Substitutions in a minibinder against a Deinococci metallopeptidase family protein

The target, a metallopeptidase family protein: MTYEAFVDLVTRLWDEIPEEFKVELQGVHVLPQLKEDPSGLPGVVRLGEYTDPGPPSVFAGHVHLGRHIALYYGSFAEIARHDPGFDWEAETWETLLHELRHHVESLAWRDDLIQEDVRRLEALKRRR

The 64-residue starting binder: MRPEARRHLRASADQTIRYRHPRYGDLYLSEWRYPDGRLANLIFERYDLDDNLVLAREIERPAR

Structure prediction before any mutation:
């Protein structure tokens, strides 16, 4: 599969996901590179990555991507080169859903932390 | 599908993530997997702030 065909595949699959699940998500970036896995294990590549850059700040004025997903075409192509049974659509779905789950969990975790801070403050107010 | 049956179906998922959005209401993402770990079914659900089902979208991945 060519890079351009992969971009079209990712776009089609992404469009099947309801917009409500993409809230606060800048989008999906399809990158041509191969990404080596951070573990450093030989031959292990990373197919996708979810990035949460954190809240905006005076230090983040030049970082405007927000929360986003990256898919690495070069990593997909490397696996496909060594596996004649590689299912591009199935693997792309698995990767997108993995990263989307990270996004949903990240929002839920942020909101849980906010609620914990509110409860702690209310408890302090009641104690006087 | 009845609300009780939908809740039971969601409870049968291998993994469910819930997020209560302040404007959209409850969002659920539920995943079912074959014994080999491959994705078999995926259900997106949204409820409004009055707990009415507004969206249910199912994506199936048939066995090979």
């Amino acid at each position: 599969m060519t890079y351009e065909a992969f971009v079209d595949l990712v776009t089609r699959l992404w469009d099947e996901i309801p917009e409500e699940f993409k809230v606060e998500l800048q989008g999906v970036h399809v990158l041509p590179q191969l990404k080596e896995d951070p573990s450093g294990l030989p031959g292990v590549v990373r197919l996708g990555e979810y990035t949460d850059p954190g809240p905006p700040s005076v230090f983040a004025g030049h970082v405007h991507l927000g929360r986003h997903i990256a898919l690495y075409y070069g990593s997909f192509a490397e696996i496909a080169r060594h596996d004649p049974g590689f299912d591009w659509e199935a693997e792309t779905w698995e990767t997108l859903l993995h990263e989307l789950r990270h996004h949903v969990e990240s929002l839920a975790w942020r909101d849980d932390l906010i609620q914990e801070d509110v409860r702690r403050l209310e408890a302090l107010k009641r104690r006087r | 599908m009845r609300p009780e049956a939908r809740r039971h179906l969601r409870a049968s998922a291998d993994q469910t993530i819930r997020y209560r959005h302040p404007r959209y209401g409850d969002l659920y993402l539920s995943e079912w997997r074959y014994p080999d770990g491959r994705l078999a079914n995926l259900i997106f659900e949204r409820y409004d702030l009055d707990d009415n089902l507004v969206l249910a979208r199912e994506i199936e991945r048939p066995a090979r």

The site is mostly helical. One stretch of the target presents I17, P18, F21 and V23 among the acidic E16 and E20. Another presents W93, L97, V104 and L107 among the charged E94, R101 and D111. The binder meets them with four strands and adjoining loops.

All structures and binding effects here come from computation, and none has been measured. Each step modifies the current lead, the best design so far, and its substitutions are kept only if the prediction improves.

1. Binder Q15→N and Y19→F alter the first strand, where Q15 hydrogen-bonds to target R101, and Y19 lies against target L107 and A108 and hydrogen-bonds to D111. The pair is predicted to bind worse. The model cannot place this variant reliably, but a shorter amide and a missing hydroxyl could each cost a hydrogen bond.

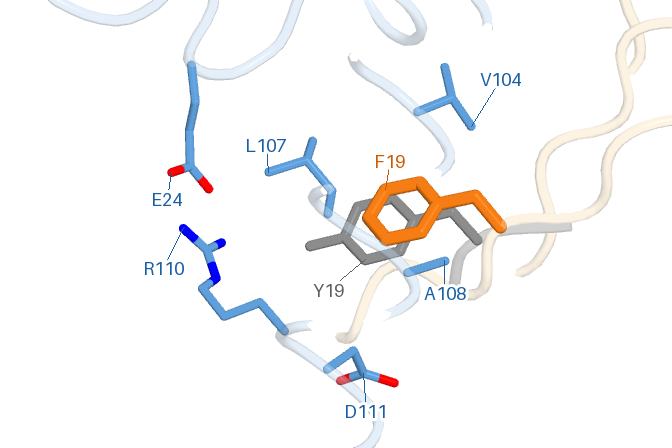
Binder Y19→F near target L107, A108 and D111, with the old side chain gray, the new one orange and target residues blue. These views use one predicted model apiece and draw its polar contacts as dashes; the discussion ignores those that don't recur across predictions.

2. Binder L42→T replaces a third-strand leucine touching target L97, while A63→P changes a tail residue with no steady contact. This comes out ahead in the prediction and becomes the current lead. T42 keeps L97 and hydrogen-bonds to target W93, which binder F44 now also touches. P63 makes no lasting contact, so the fit around W93 is the likelier cause, though neither substitution is tested alone.

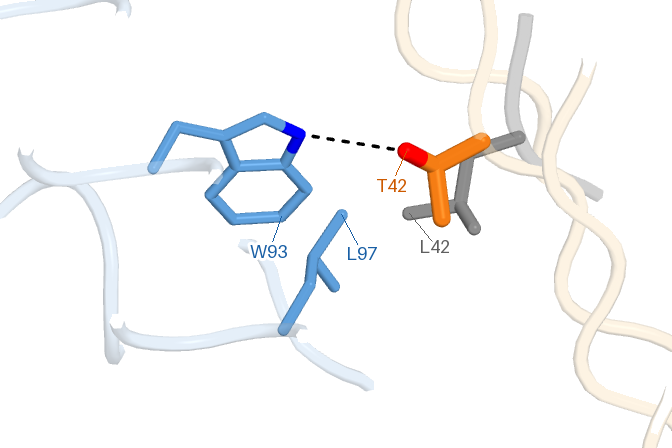
Binder L42→T beside target W93 and L97.

3. Binder Y24→N changes a loop residue resting on target E20 and V23. It comes with R61→Y in the fourth strand, where the arginine pairs with target E16 and touches W93. Predicted binding is far worse, and no dependable pose emerges. Lost loop packing, a lost salt bridge or both may be responsible.

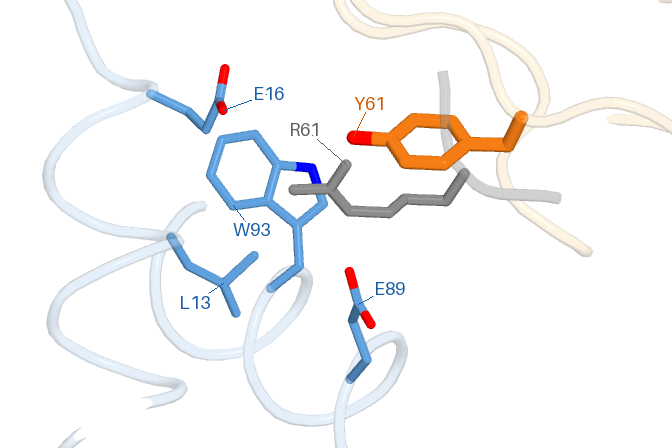
Binder R61→Y among target L13, E16, E89 and W93.

4. Binder Y19→K replaces the ring on target L107, A108 and D111, and T42→L removes the hydroxyl bonded to target W93. Together they are expected to reduce affinity. The binder shifts, K19 only grazes target V104, E105 and A108, and L42 touches W93 and L97 without the hydrogen bond. Lysine probably covers this patch less well than a ring does.

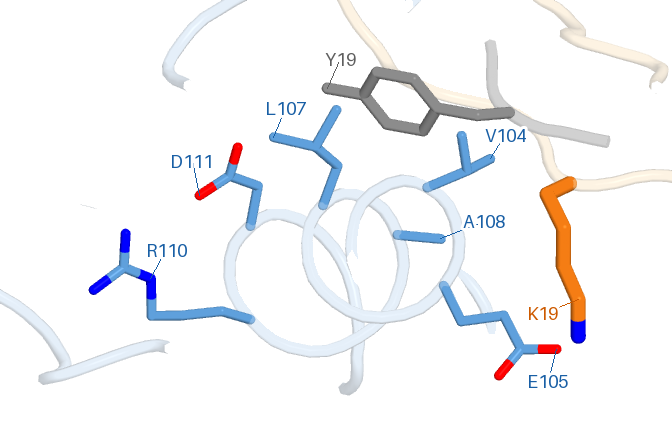
Binder Y19→K near target V104, E105, A108 and D111.

5. Binder L27→P and L55→S replace leucines in the second and fourth strands, the former touching target E20 and F21, the latter P18. The variant comes out far behind in the prediction. There is no reliable pose to inspect, but proline tends to disrupt strands and serine offers little nonpolar surface, so either could contribute.

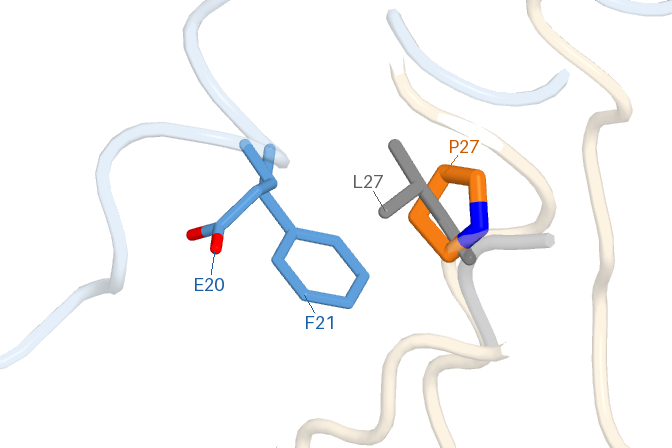
Binder L27→P beside target E20 and F21.

6. Binder T42→L, at target W93 and L97, is now paired with R57→W, at a fourth-strand arginine bonded to the backbone of target E16. The result is a poorer predicted binder. W57 keeps that bond and reaches target I17, P18 and W93, but L42 touches only L97, and binder L27 and F44 give up contacts. Those losses may outweigh the new ring's packing.

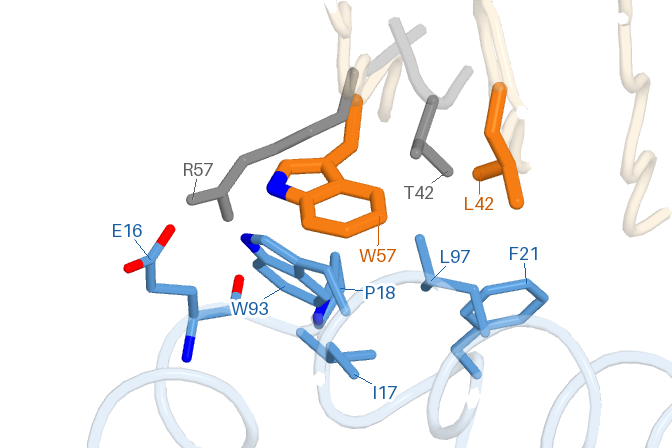
Binder R57→W and T42→L with target E16, P18, W93 and L97.

7. Binder E31→R reverses the charge of a second-strand residue that forms a salt bridge with target R101. It is expected to hurt binding. R31 pairs with target E94 and touches L97, but sits close to R101. Trading attraction for repulsion there is the likely cost.

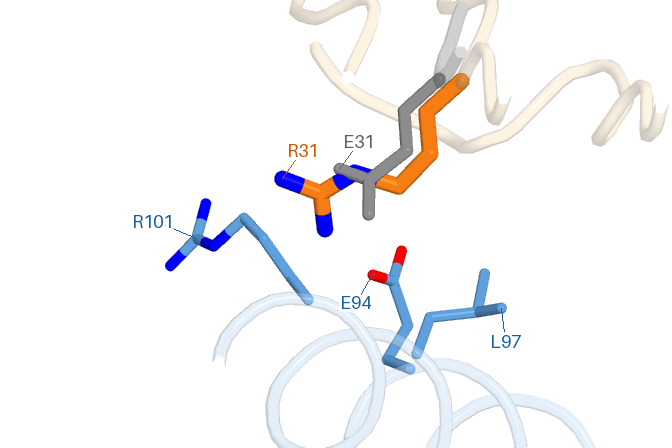
Binder E31→R among target E94, L97 and R101.

8. Binder I17→L reshapes a first-strand side chain lying on target R101 and V104. It is predicted to bind far better and joins the current lead. L17 also reaches target E105, and binder F44 gains target L97, while T42 loses its hydrogen bond. Leucine's more distant branch may fit the helix better, though these modest changes hardly explain so large a gain.

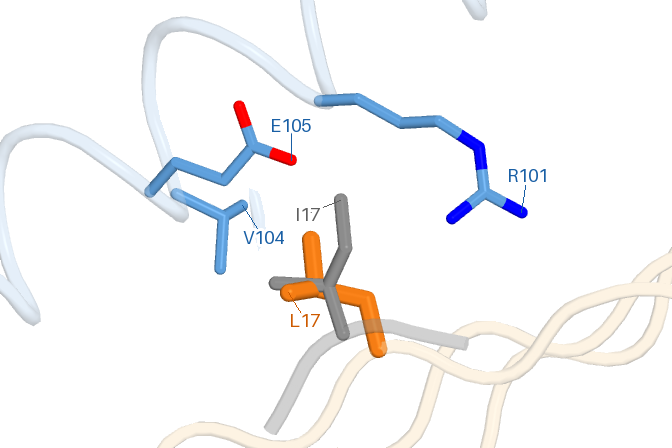
Binder I17→L against target R101, V104 and E105.

9. Binder R2→S changes a residue without a steady target contact, and Y24→L replaces the loop ring on target E20 and V23. The pair is expected to enhance affinity, and both are carried forward. L24 keeps the same partners and S2 gains none. Elsewhere, binder L39 settles against target W93 and L97, and binder R64 bonds to the backbone of target G85. A compact hydrophobe may seat the loop better, though a role for S2 cannot be excluded.

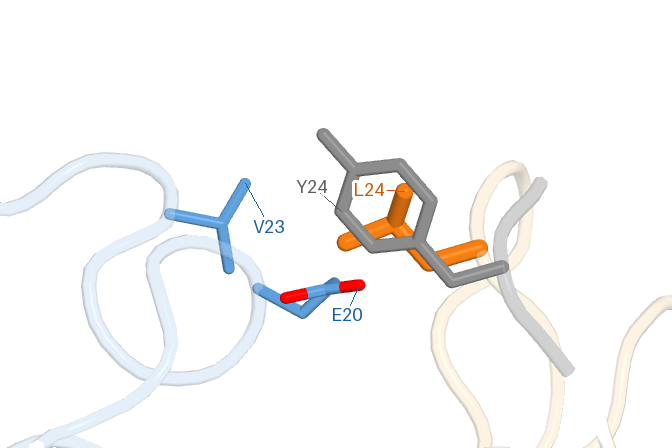
Binder Y24→L beside target E20 and V23.

10. Binder Q15→W and L17→Y put large rings in the first strand, where both old residues touch target R101, and L17 also meets V104 and E105. This comes out behind in the prediction. W15 stays on R101 but Y17 leaves it, and the salt bridge from binder E31 disappears, as does binder H21's contact with target V23. The rings may crowd the space around R101.

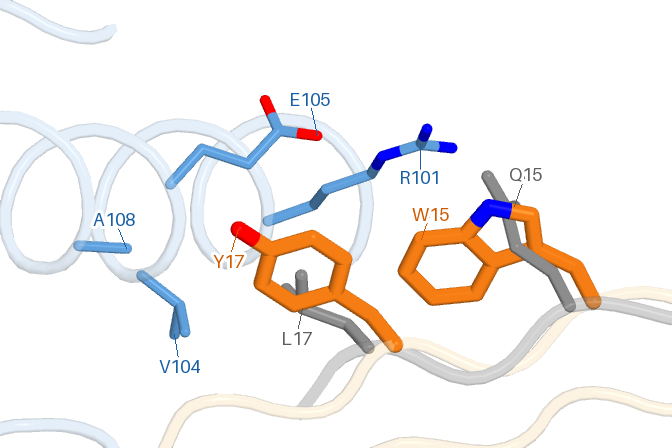
Binder L17→Y and Q15→W near target R101, V104 and E105.

11. Binder L17→I restores isoleucine where leucine touches target R101, V104 and E105. Predicted binding is about the same, so L17 stays. Isoleucine now reaches the same residues, which suggests that leucine's advantage in step 8 depends on the surrounding design or partly reflects variation between predictions.

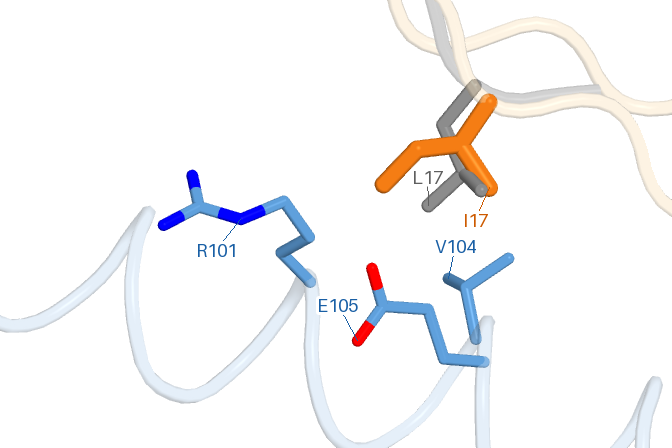
Binder L17→I against target R101, V104 and E105.

12. Binder Q15→Y replaces the glutamine resting on target R101. The prediction is essentially unchanged, and Q15 remains. Tyrosine keeps that contact and adds a hydrogen bond to target E105, which may gain little over the bonds both groups could make with water.

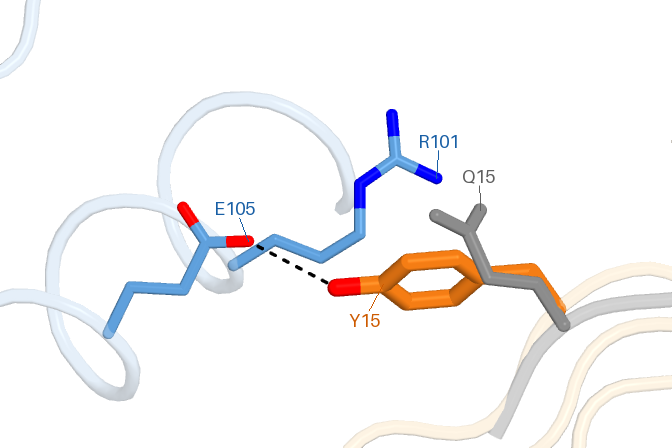
Binder Q15→Y beside target R101 and E105.

13. Binder L27→Y enlarges the side chain on target E20 and F21. It is predicted to bind worse. Y27 keeps both partners and bonds to the backbone of E20, but binder H21, L24 and F44 lose target V23, E20 and W93, respectively. The ring seems to fit at the expense of packing elsewhere.

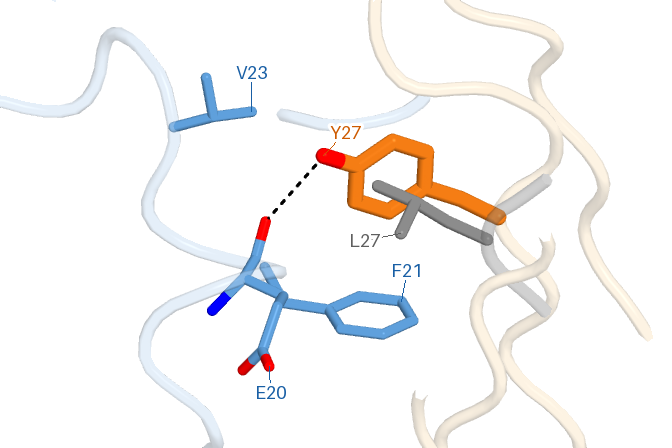
Binder L27→Y near target E20, F21 and V23.

14. Binder L24→K and L39→V change loop leucines, the first on target E20 and V23, the second on target W93, E94 and L97. This is a far poorer predicted binder. K24 retains only V23, forming no salt bridge with E20, while V39 keeps its partners and bonds to E94 through its own backbone. Reduced nonpolar coverage is plausible, but the contacts do not account for the size of the drop.

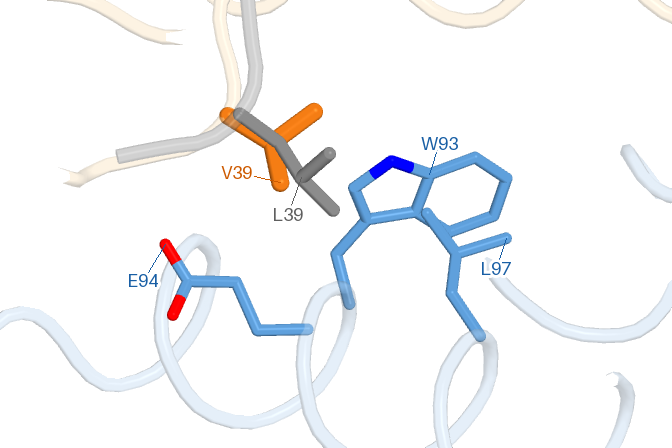
Binder L39→V beside target W93, E94 and L97.

15. Binder H21→L and L24→Y alter one loop, where both old residues touch target V23 and L24 also touches E20. The combination is expected to reduce affinity. L21 moves to target L107 and A108, while Y24 keeps V23 and bonds to target E24. Binder L17 loses target V104 and E105, and Y19 loses L107, so the rearranged loop may unsettle the first strand.

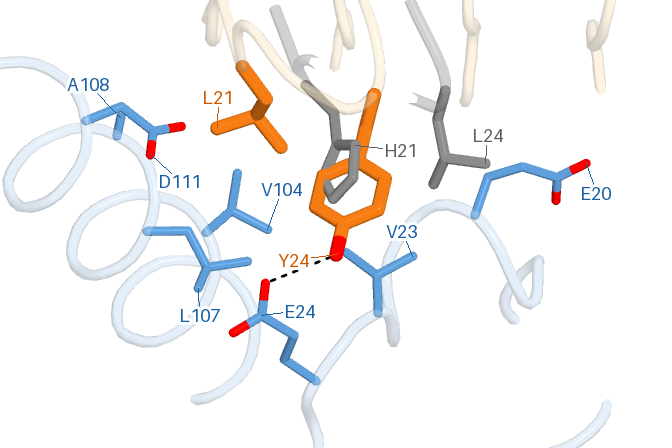
Binder H21→L and L24→Y with target V23, E24, L107 and A108.

16. Binder R57→W comes alone this time, replacing an arginine that touches target P18 and bonds to the backbone of E16. It comes out about level in the prediction, so R57 stays. Tryptophan preserves both interactions, which probably explains the tie despite some contacts lost elsewhere. This hints that T42→L is the costly part of step 6, although the backgrounds differ.

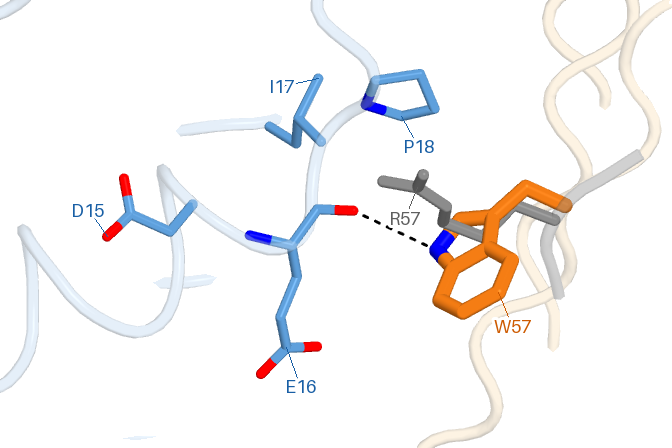
Binder R57→W near target E16, I17 and P18.

The best design overall is the one from step 9, which carries R2→S, I17→L, Y24→L, L42→T and A63→P. It has a confidently modelled interface and is predicted to bind far better than the start.

Its sequence: MSPEARRHLRASADQTLRYRHPRLGDLYLSEWRYPDGRLANTIFERYDLDDNLVLAREIERPPR

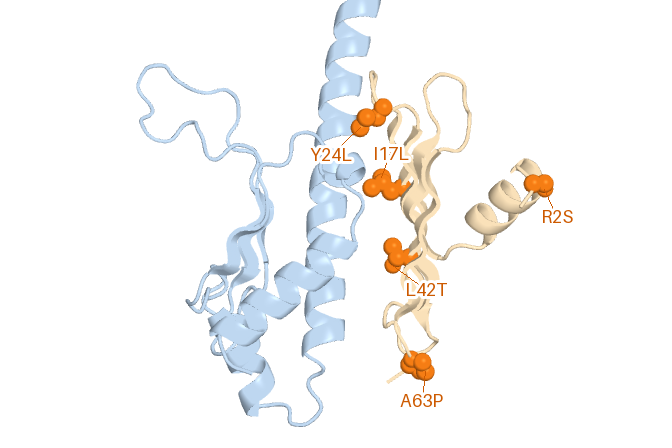
The final complex, with the target pale blue, the binder pale orange and side chains that differ from the start as orange spheres.

For this target, the predictions favor moderately sized nonpolar side chains bordered by matched charges. Along target R101 to D111, that means leucine or isoleucine at binder position 17 and tyrosine at 19, supplying both ring and hydroxyl. Over target I17 to V23, they favor binder H21, leucines at 24, 27 and 55, and the ring of F44. At target W93 and L97, they favor binder L39 and the small T42. Several of these preferences rest on paired substitutions, and F44 is never varied.

Binder E31, R33, R46 and R61 pair with target R101, E94, E20 and E89, respectively, though only E31 is tested alone. Binder position 15 tolerates tyrosine and 57 tolerates tryptophan, without predicted gain. The predictions argue against a positive charge at 31 or tyrosine at 27 and, less directly, against proline in the second strand, asparagine or lysine at 24, and large rings at 15 and 17 together. An extra hydrogen bond is not expected to help if it costs established packing.